Designing a minibinder against a bacterial DUF1670 domain-containing protein

Our target was a DUF1670 domain-containing protein from bacteria, with this sequence: MLDQRLSDRLQTKSVKQSIVSSIARDFNLTPILAEAYFSQISDYFLHHAEVNLNTGQLHCLAVDENEPAGKPLALCKKVSVKLTLHKPEEDLPVYKKSGLRGLRHHKIIRITNEAIDQGGVLSYEDIAFILTTSVVTIKRDMSQMRRKGIILPSRGWRHEMGRGQTHKTQILDLYLSGYQFSDIERRTHHSETAIKRYIQDFARVVLLHKKGFSIDQIRISTGFSHRLIGEYLKLLKQHSKSTQLKRILQTPKKKRS

The starting minibinder was: MDLEKEYKELQSKLIKKKEKVIKKNKDSSDFTEENLEEIFKIELLMLFLYAIYRRLRRRRRRR

Computed backbone of the complex, before any changes:
């Protein structure tokens, strides 16, 4: 067996350390200077964004969902959102099935929905920057997905969607009404993986609510917006007798977000 | 010194590294979690390289 010191070095490698080393090599910088540039710039260029390299998440600023679509971006209120850039247990099956383009589509769906669930909306420019591709590519991808009926939140979305229901609550409404996953996939054009994620998120909110947590406590614990939590609690009330709801509330549940 | 040229050269190197990872497994069904993590690290570098370039470009224009 390798000694403990060598084993620890092999096991403690991090994405940050790999990036800093690559910067030092590619820019011919000392490791100390490369680390200083990484640290100094990472937040300020990404709208005070931080990347949690251990979880694969980007923490950044997005336009508040309530801001009108025509308002200049510089004047818009911003909200802090956490976006999942890398989740191998989701991403690998998608890549194996659908290649890089399929994975890009999966990531667009994931980050746009994570943002709106936290009260923020991503622009085409935000998405292109985050996914390291062109705005033209993102516009084409999102147009194709919207033609298939996939709901991708955009600025003014709350005013356009009408009161009280997101695509997630529509999916959950079908599930709680007894529709099978294949029927929900066909009707909504969302994958079973996405549907299961929405069910898990809903279950988290309901379980916290039943334990007596306030909406503010649920928001702090989950990161979800007051709007989304309110929609989930309304859905709970509407489906209080659902067999599927009773199944969701049975323990244990594995949470993955 | 040509900042845009240096940025584009480094970006090109990162794109080539990404392409090499993709080519390791021409059949996407053989792709590994390690391959995917490798791509993610390269994409993070591309993200931060652009952020560095944008900050440096902004400082030069102020002069």
């Amino acid at each position: 067996m390798l000694d403990q010191r060598l084993s620890d070095r092999l096991q403690t490698k991090s994405v940050k350390q790999s990036i800093v080393s690559s910067i030092a090599r590619d820019f011919n910088l000392t490791p100390i200077l490369a680390e200083a540039y990484f640290s100094q710039i990472s937040d300020y260029f990404l709208h005070h964004a931080e990347v949690n390299l251990n979880t694969g998440q980007l923490h950044c600023l997005a336009v508040d969902e309530n801001e009108p679509a025509g308002k200049p971006l510089a004047l818009c209120k911003k909200v802090s959102v956490k976006l999942t850039l890398h989740k191998p247990e989701e991403d690998l099956p998608v890549y194996k099935k659908s290649g890089l383009r399929g994975l890009r589509h999966h990531k667009i769906i994931r980050i746009t929905n994570e943002a709106i669930d936290q009260g923020g909306v991503l622009s085409y420019e935000d998405i292109a920057f985050i996914l390291t591709t062109s705005v033209v590519t993102i516009k084409r991808d999102m147009s194709q997905m919207r033609r298939k009926g996939i709901i991708l939140p955009s600025r003014g979305w709350r005013h356009e969607m009408g009161r009280g229901q997101t695509h997630k609550t529509q999916i959950l409404d079908l599930y709680l009404s007894g529709y099978q996953f294949s029927d929900i996939e066909r009707r909504t054009h969302h994958s079973e993986t996405a549907i299961k994620r929405y069910i898990q998120d809903f279950a988290r909110v309901v379980l916290l609510h039943k334990k007596g947590f306030s909406i503010d406590q649920i928001r702090i614990s989950t990161g979800f917006s007051h709007r989304l939590i309110g929609e989930y609690l309304k859905l709970l009330k509407q489906h209080s007798k659902s067999t599927q709801l009773k199944r969701i509330l049975q323990t244990p549940k594995k949470k993955r977000s | 010194m040509d900042l845009e040229k240096e940025y584009k050269e480094l970006q090109s190197k990162l794109i080539k590294k990404k392409e090499k990872v993709i080519k390791k497994n021409k059949d996407s069904s053989d792709f590994t979690e390690e391959n995917l993590e490798e791509i993610f690290k390269i994409e993070l570098l591309m993200l931060f390289l652009y952020a560095i370039y944008r900050r440096l470009r902004r400082r030069r224009r102020r002069r």

Every structure and every effect on binding that I describe was computed, and none was measured.

The first variant combined S29Y and F31Y in a binder loop, where S29 grazed the target's K96 and F31 rested against its L92 and Y95. We tried the pair, and predicted binding dropped sharply. The model could no longer place the binder reliably, leaving no contacts to read. Added bulk at 29 or the new hydroxyl at 31 may have been responsible, and the starting design remained the incumbent.

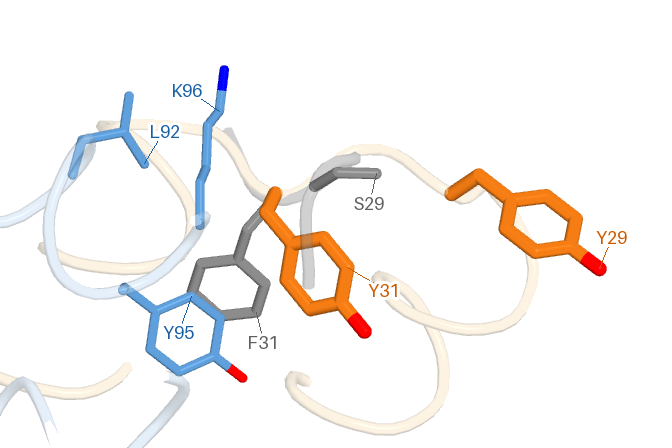
F31Y and S29Y laid onto the earlier design's pose near target L92, Y95 and K96, with old side chains gray, new ones orange and target residues blue. Dashes in these pictures mark polar contacts in a single prediction; the description keeps to bonds found in a majority of the models.

Next came L14H and L49F. L14, in the binder's first helix, only brushed target D26, while L49, in the second, lay against target F27. Modeling suggested that the binder lost affinity, and the pair was dropped. H14 made light contact with the target's D26 and T132, F49 spread across its I23, D26 and F27, and binder K13 gained a salt bridge to target D26. These added contacts did not explain the loss.

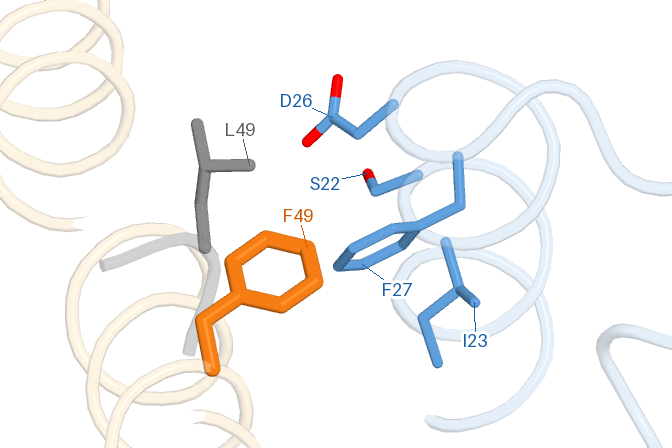
L49F beside target S22, I23, D26 and F27.

Then we had L36F, at a second-helix leucine nestled among the target's H86, D91 and L92. When it came to predicted binding, things got much worse. The ring kept those neighbors and reached target L103, but the binder moved, and its E33 left target P88. I would infer that the ring was too bulky for this spot. We kept leucine.

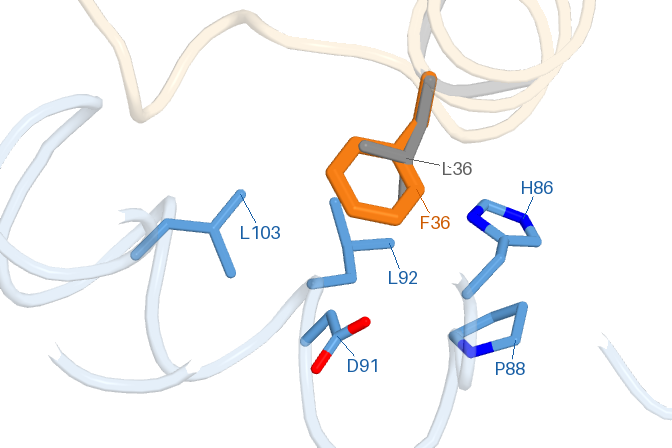
L36F among target H86, P88, D91, L92 and L103, with the old binder laid onto the new pose.

The next variant paired S28P with R55E. In the binder's loop, S28 touched target Y95 and hydrogen-bonded to the backbone of target K96; in the second helix, R55 skimmed the target's Q40, I41 and Y44. These replacements left the predicted hold tighter, and the variant became the incumbent. P28 gave up the hydrogen bond and sat against both Y95 and K96, while E55 met target Y37. Proline may have stiffened the loop, and glutamate may have eased repulsion in the binder's arginine-rich tail, but neither was tested alone.

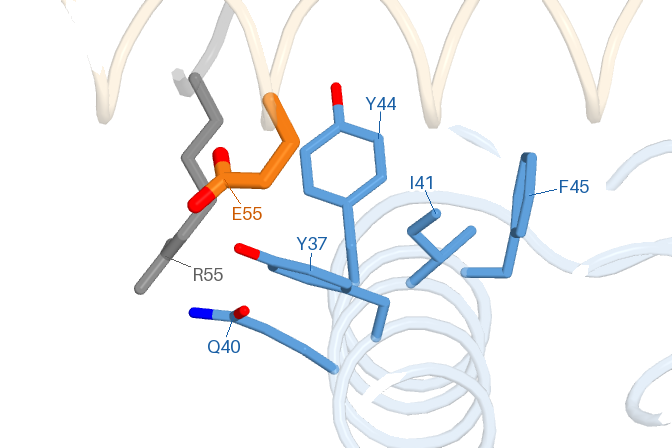
R55E with target Y37, Q40, I41, Y44 and F45.

We moved on to L47R and R59Y, both in the second helix. L47 leaned on the target's F129 and I130, and R59 hydrogen-bonded to its Q40. In this variant, predicted recognition was poorer than in the incumbent, which stayed. The binder settled differently, with R47 alongside target F129 and T132 and hydrogen-bonded to the I130 backbone, while Y59 found no lasting partner. A charge in a greasy patch could have been costly, as could the lost bond at 59.

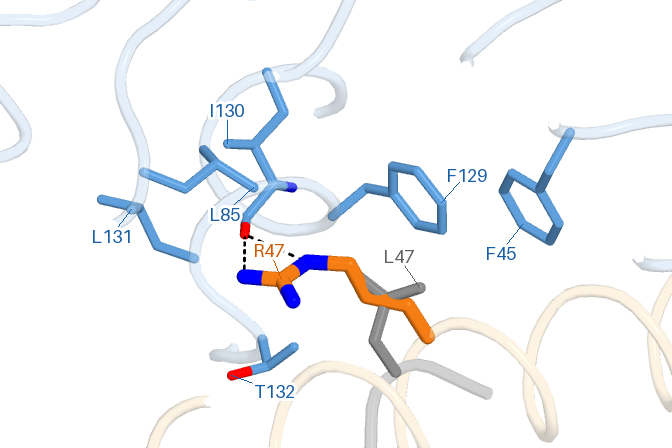
L47R near target F45, L85, F129, I130, L131 and T132.

F40M replaced a second-helix ring that lay against the target's G56, L85 and H86. We tried it, and binding fell steeply, according to the model. No trustworthy arrangement of the complex emerged. A flexible methionine probably made a poor substitute for a flat, rigid ring, and F40 stayed.

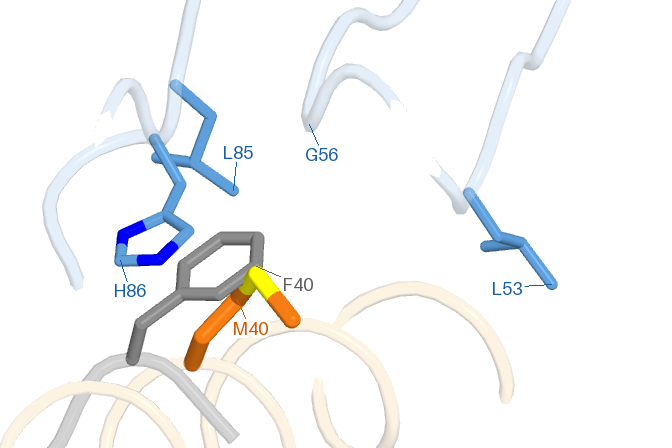
F40M near target L53, G56, L85 and H86.

Another variant carried L47E and F48M. Binder L47 contacted target F129 and I130, and its neighbor F48 contacted target F45. Modeling suggested that the binder lost a great deal of affinity, so neither was kept. The binder was repositioned, with E47 against target L58 and M48 against target S42 and F45, and its first helix picked up contacts around target L131 to T133. Both charges tried at 47 had now accompanied a loss, suggesting a need for a hydrophobic side chain, although each came with another replacement.

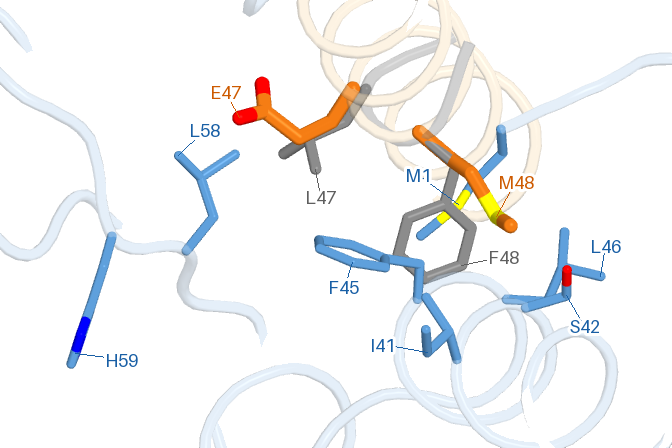
L47E and F48M near target M1, I41, S42, F45, L46, L58 and H59, with the old binder laid onto the new pose.

Y50N exchanged a second-helix tyrosine, which rested on target F129, for a small amide. Here predicted binding got better, and this variant became the incumbent, still carrying P28 and E55. N50 stayed in touch with F129, and binder R54 now lay against that ring too, while binder L56 left target Y37. Perhaps the smaller, polar residue let the helix settle more comfortably around F129.

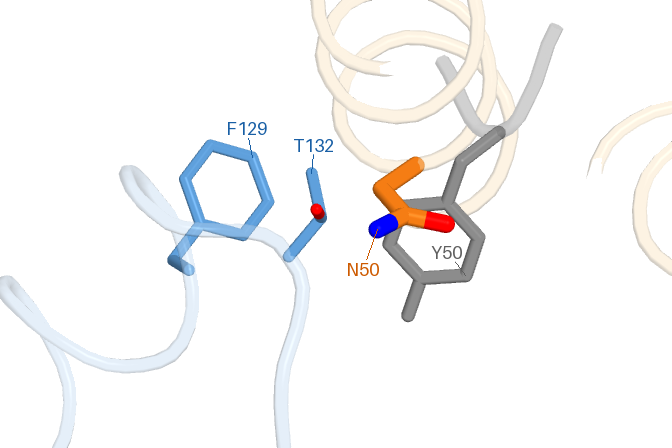
Y50N beside target F129 and T132.

On that background came F40M together with R60Q. Binder F40 touched target L85 and H86, whereas R60, in the tail, had no consistent partner. The pair left the predicted hold looser and was discarded. M40 retained only H86, and Q60 remained unengaged. Binder N50 gained a hydrogen bond to the target's F129 backbone, but binder E33 and L44 lost target P88 and V51, respectively. Given its earlier showing alone, methionine was the likelier cause.

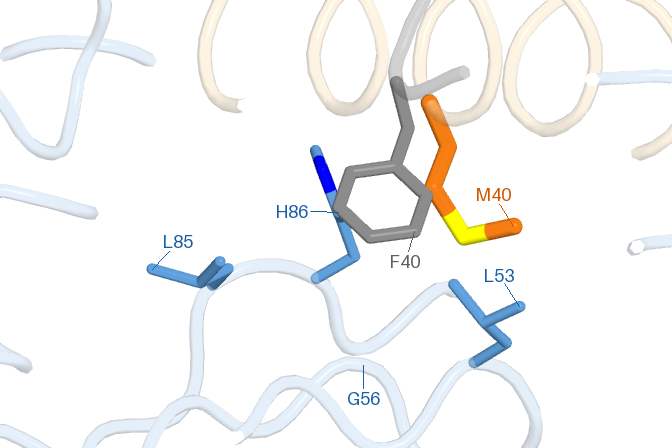
F40M with target L53, G56, L85 and H86.

L10I altered a first-helix leucine lying against target F27. In this variant, predicted recognition was about equal to the incumbent's, so L10 stayed. Isoleucine met the same ring, which suggested that either aliphatic shape could cover it.

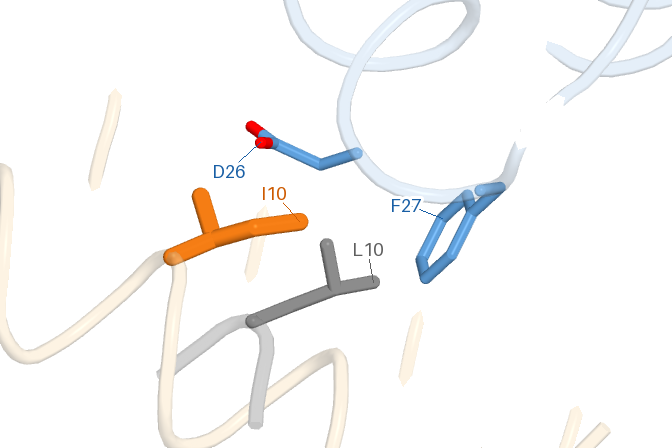
L10I next to target D26 and F27.

We then saw L36F in the current incumbent, where the leucine sat among the target's H86, P88, D91 and L92. With this replacement, modeled binding dropped, and the incumbent stood. The ring additionally reached target Y95 and L103, but binder F31 lost target L92, E33 lost target P88, and F40 lost target L85. As before, the larger residue seemed to make its own contacts at its neighbors' expense.

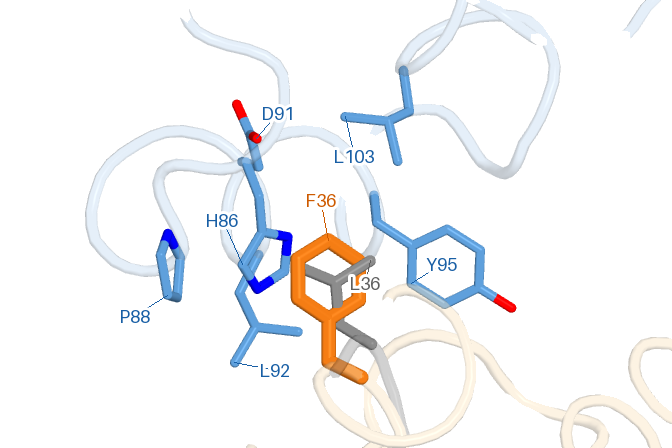
L36F among target H86, P88, D91, L92, Y95 and L103.

F40Y added a hydroxyl to the binder ring facing target L85 and H86. Modeling suggested that the binder roughly retained its affinity, and we stayed with phenylalanine. Y40 kept H86 but not L85. Methionine had also lost L85 and had fared worse, so the aromatic ring itself probably mattered more than that particular contact.

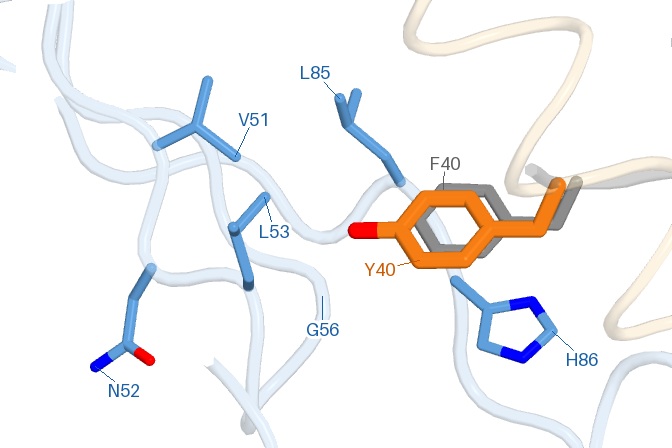
F40Y near target V51, N52, L53, G56, L85 and H86.

I52V came paired with R60Q. In the second helix, I52 touched target I41, and R60 had no regular contact. As for predicted binding, it stayed about where it was, and neither replacement was adopted. V52 met target F38 as well as I41, and Q60 stayed free. A slightly smaller hydrophobic residue apparently sufficed at 52, and the result further pointed to methionine as the trouble in the F40M and R60Q pair.

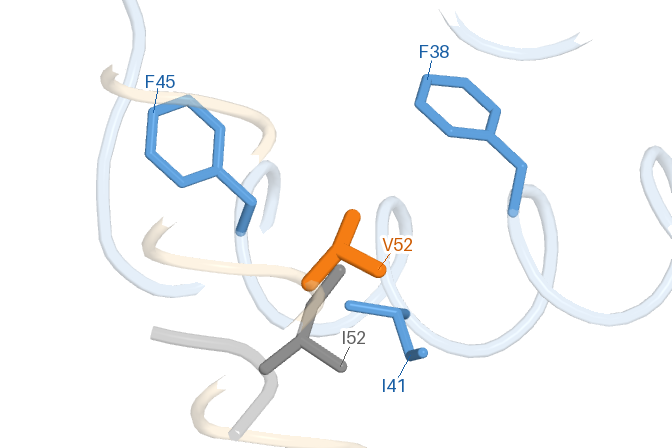
I52V against target F38, I41 and F45.

F31Q put an amide in place of the binder's loop ring, which rested on target L92 and Y95. It left the predicted hold looser, so F31 remained. Q31 touched target Y95 and K96 but not L92, and the binder slid into a different position. Although its E33, L36 and E37 found new contacts, its P28 lost target Y95 and K96, and its E43 lost a salt bridge to target K107. The hydrophobic ring had probably anchored the loop.

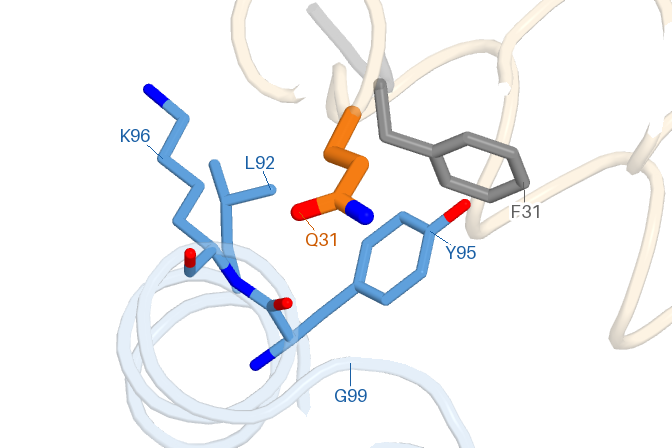
F31Q near target L92, Y95, K96 and G99.

N50L substituted leucine for the binder's asparagine beside target F129. In this variant, predicted recognition was poorer than in the incumbent, and asparagine was retained. Leucine touched F129 just as asparagine and tyrosine had, so that contact could not explain the ranking. My inference was that this position preferred something small and polar.

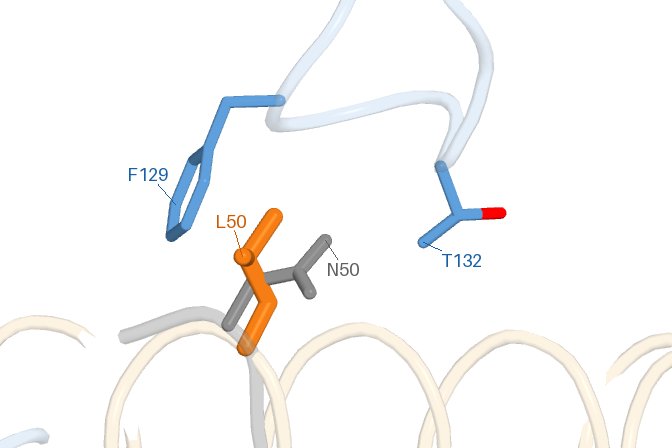
N50L beside target F129 and T132.

The best design overall therefore carried S28P, Y50N and R55E. It was predicted to bind far better than the start, with a confidently modeled interface, and its sequence was: MDLEKEYKELQSKLIKKKEKVIKKNKDPSDFTEENLEEIFKIELLMLFLNAIYRELRRRRRRR

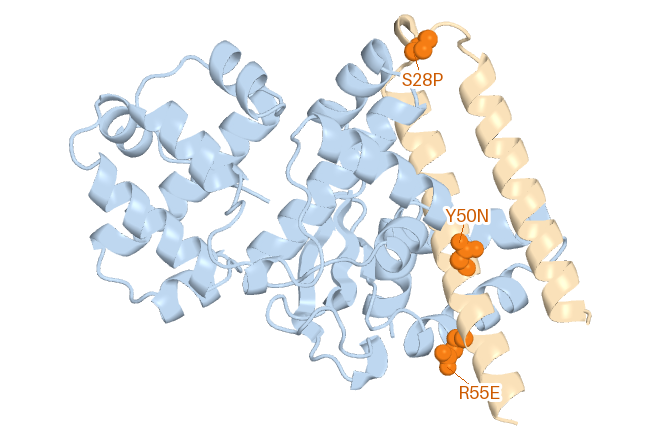
The whole final complex, with the target pale blue, the binder pale orange and side chains that differ from the start shown as orange spheres.

So what did this target want? The predictions favored a largely hydrophobic face on the binder's second helix: leucine at 36 among target H86, P88, D91 and L92, an aromatic ring at 40 against target H86, and a small aliphatic residue at 52 against target I41. Binder L47 on target F129 and F48 on target F38 also looked worth keeping, though they were only replaced in pairs. Binder L44, L45 and M46, and the salt bridge from E43 to target K107, contributed contacts but were never varied.

Around that face, the predictions favored phenylalanine at binder position 31 against target L92 and Y95, leucine or isoleucine at 10 against target F27, and asparagine at 50 beside target F129. P28 and E55, the latter ending up against target Y44, earned their places as a pair. The things to avoid were a bulky ring at 36, methionine at 40, glutamine at 31, tyrosine or leucine at 50, the double tyrosine at 29 and 31, and probably any charge at 47. Extra contacts alone were a poor guide to predicted binding, especially when the neighbors lost theirs.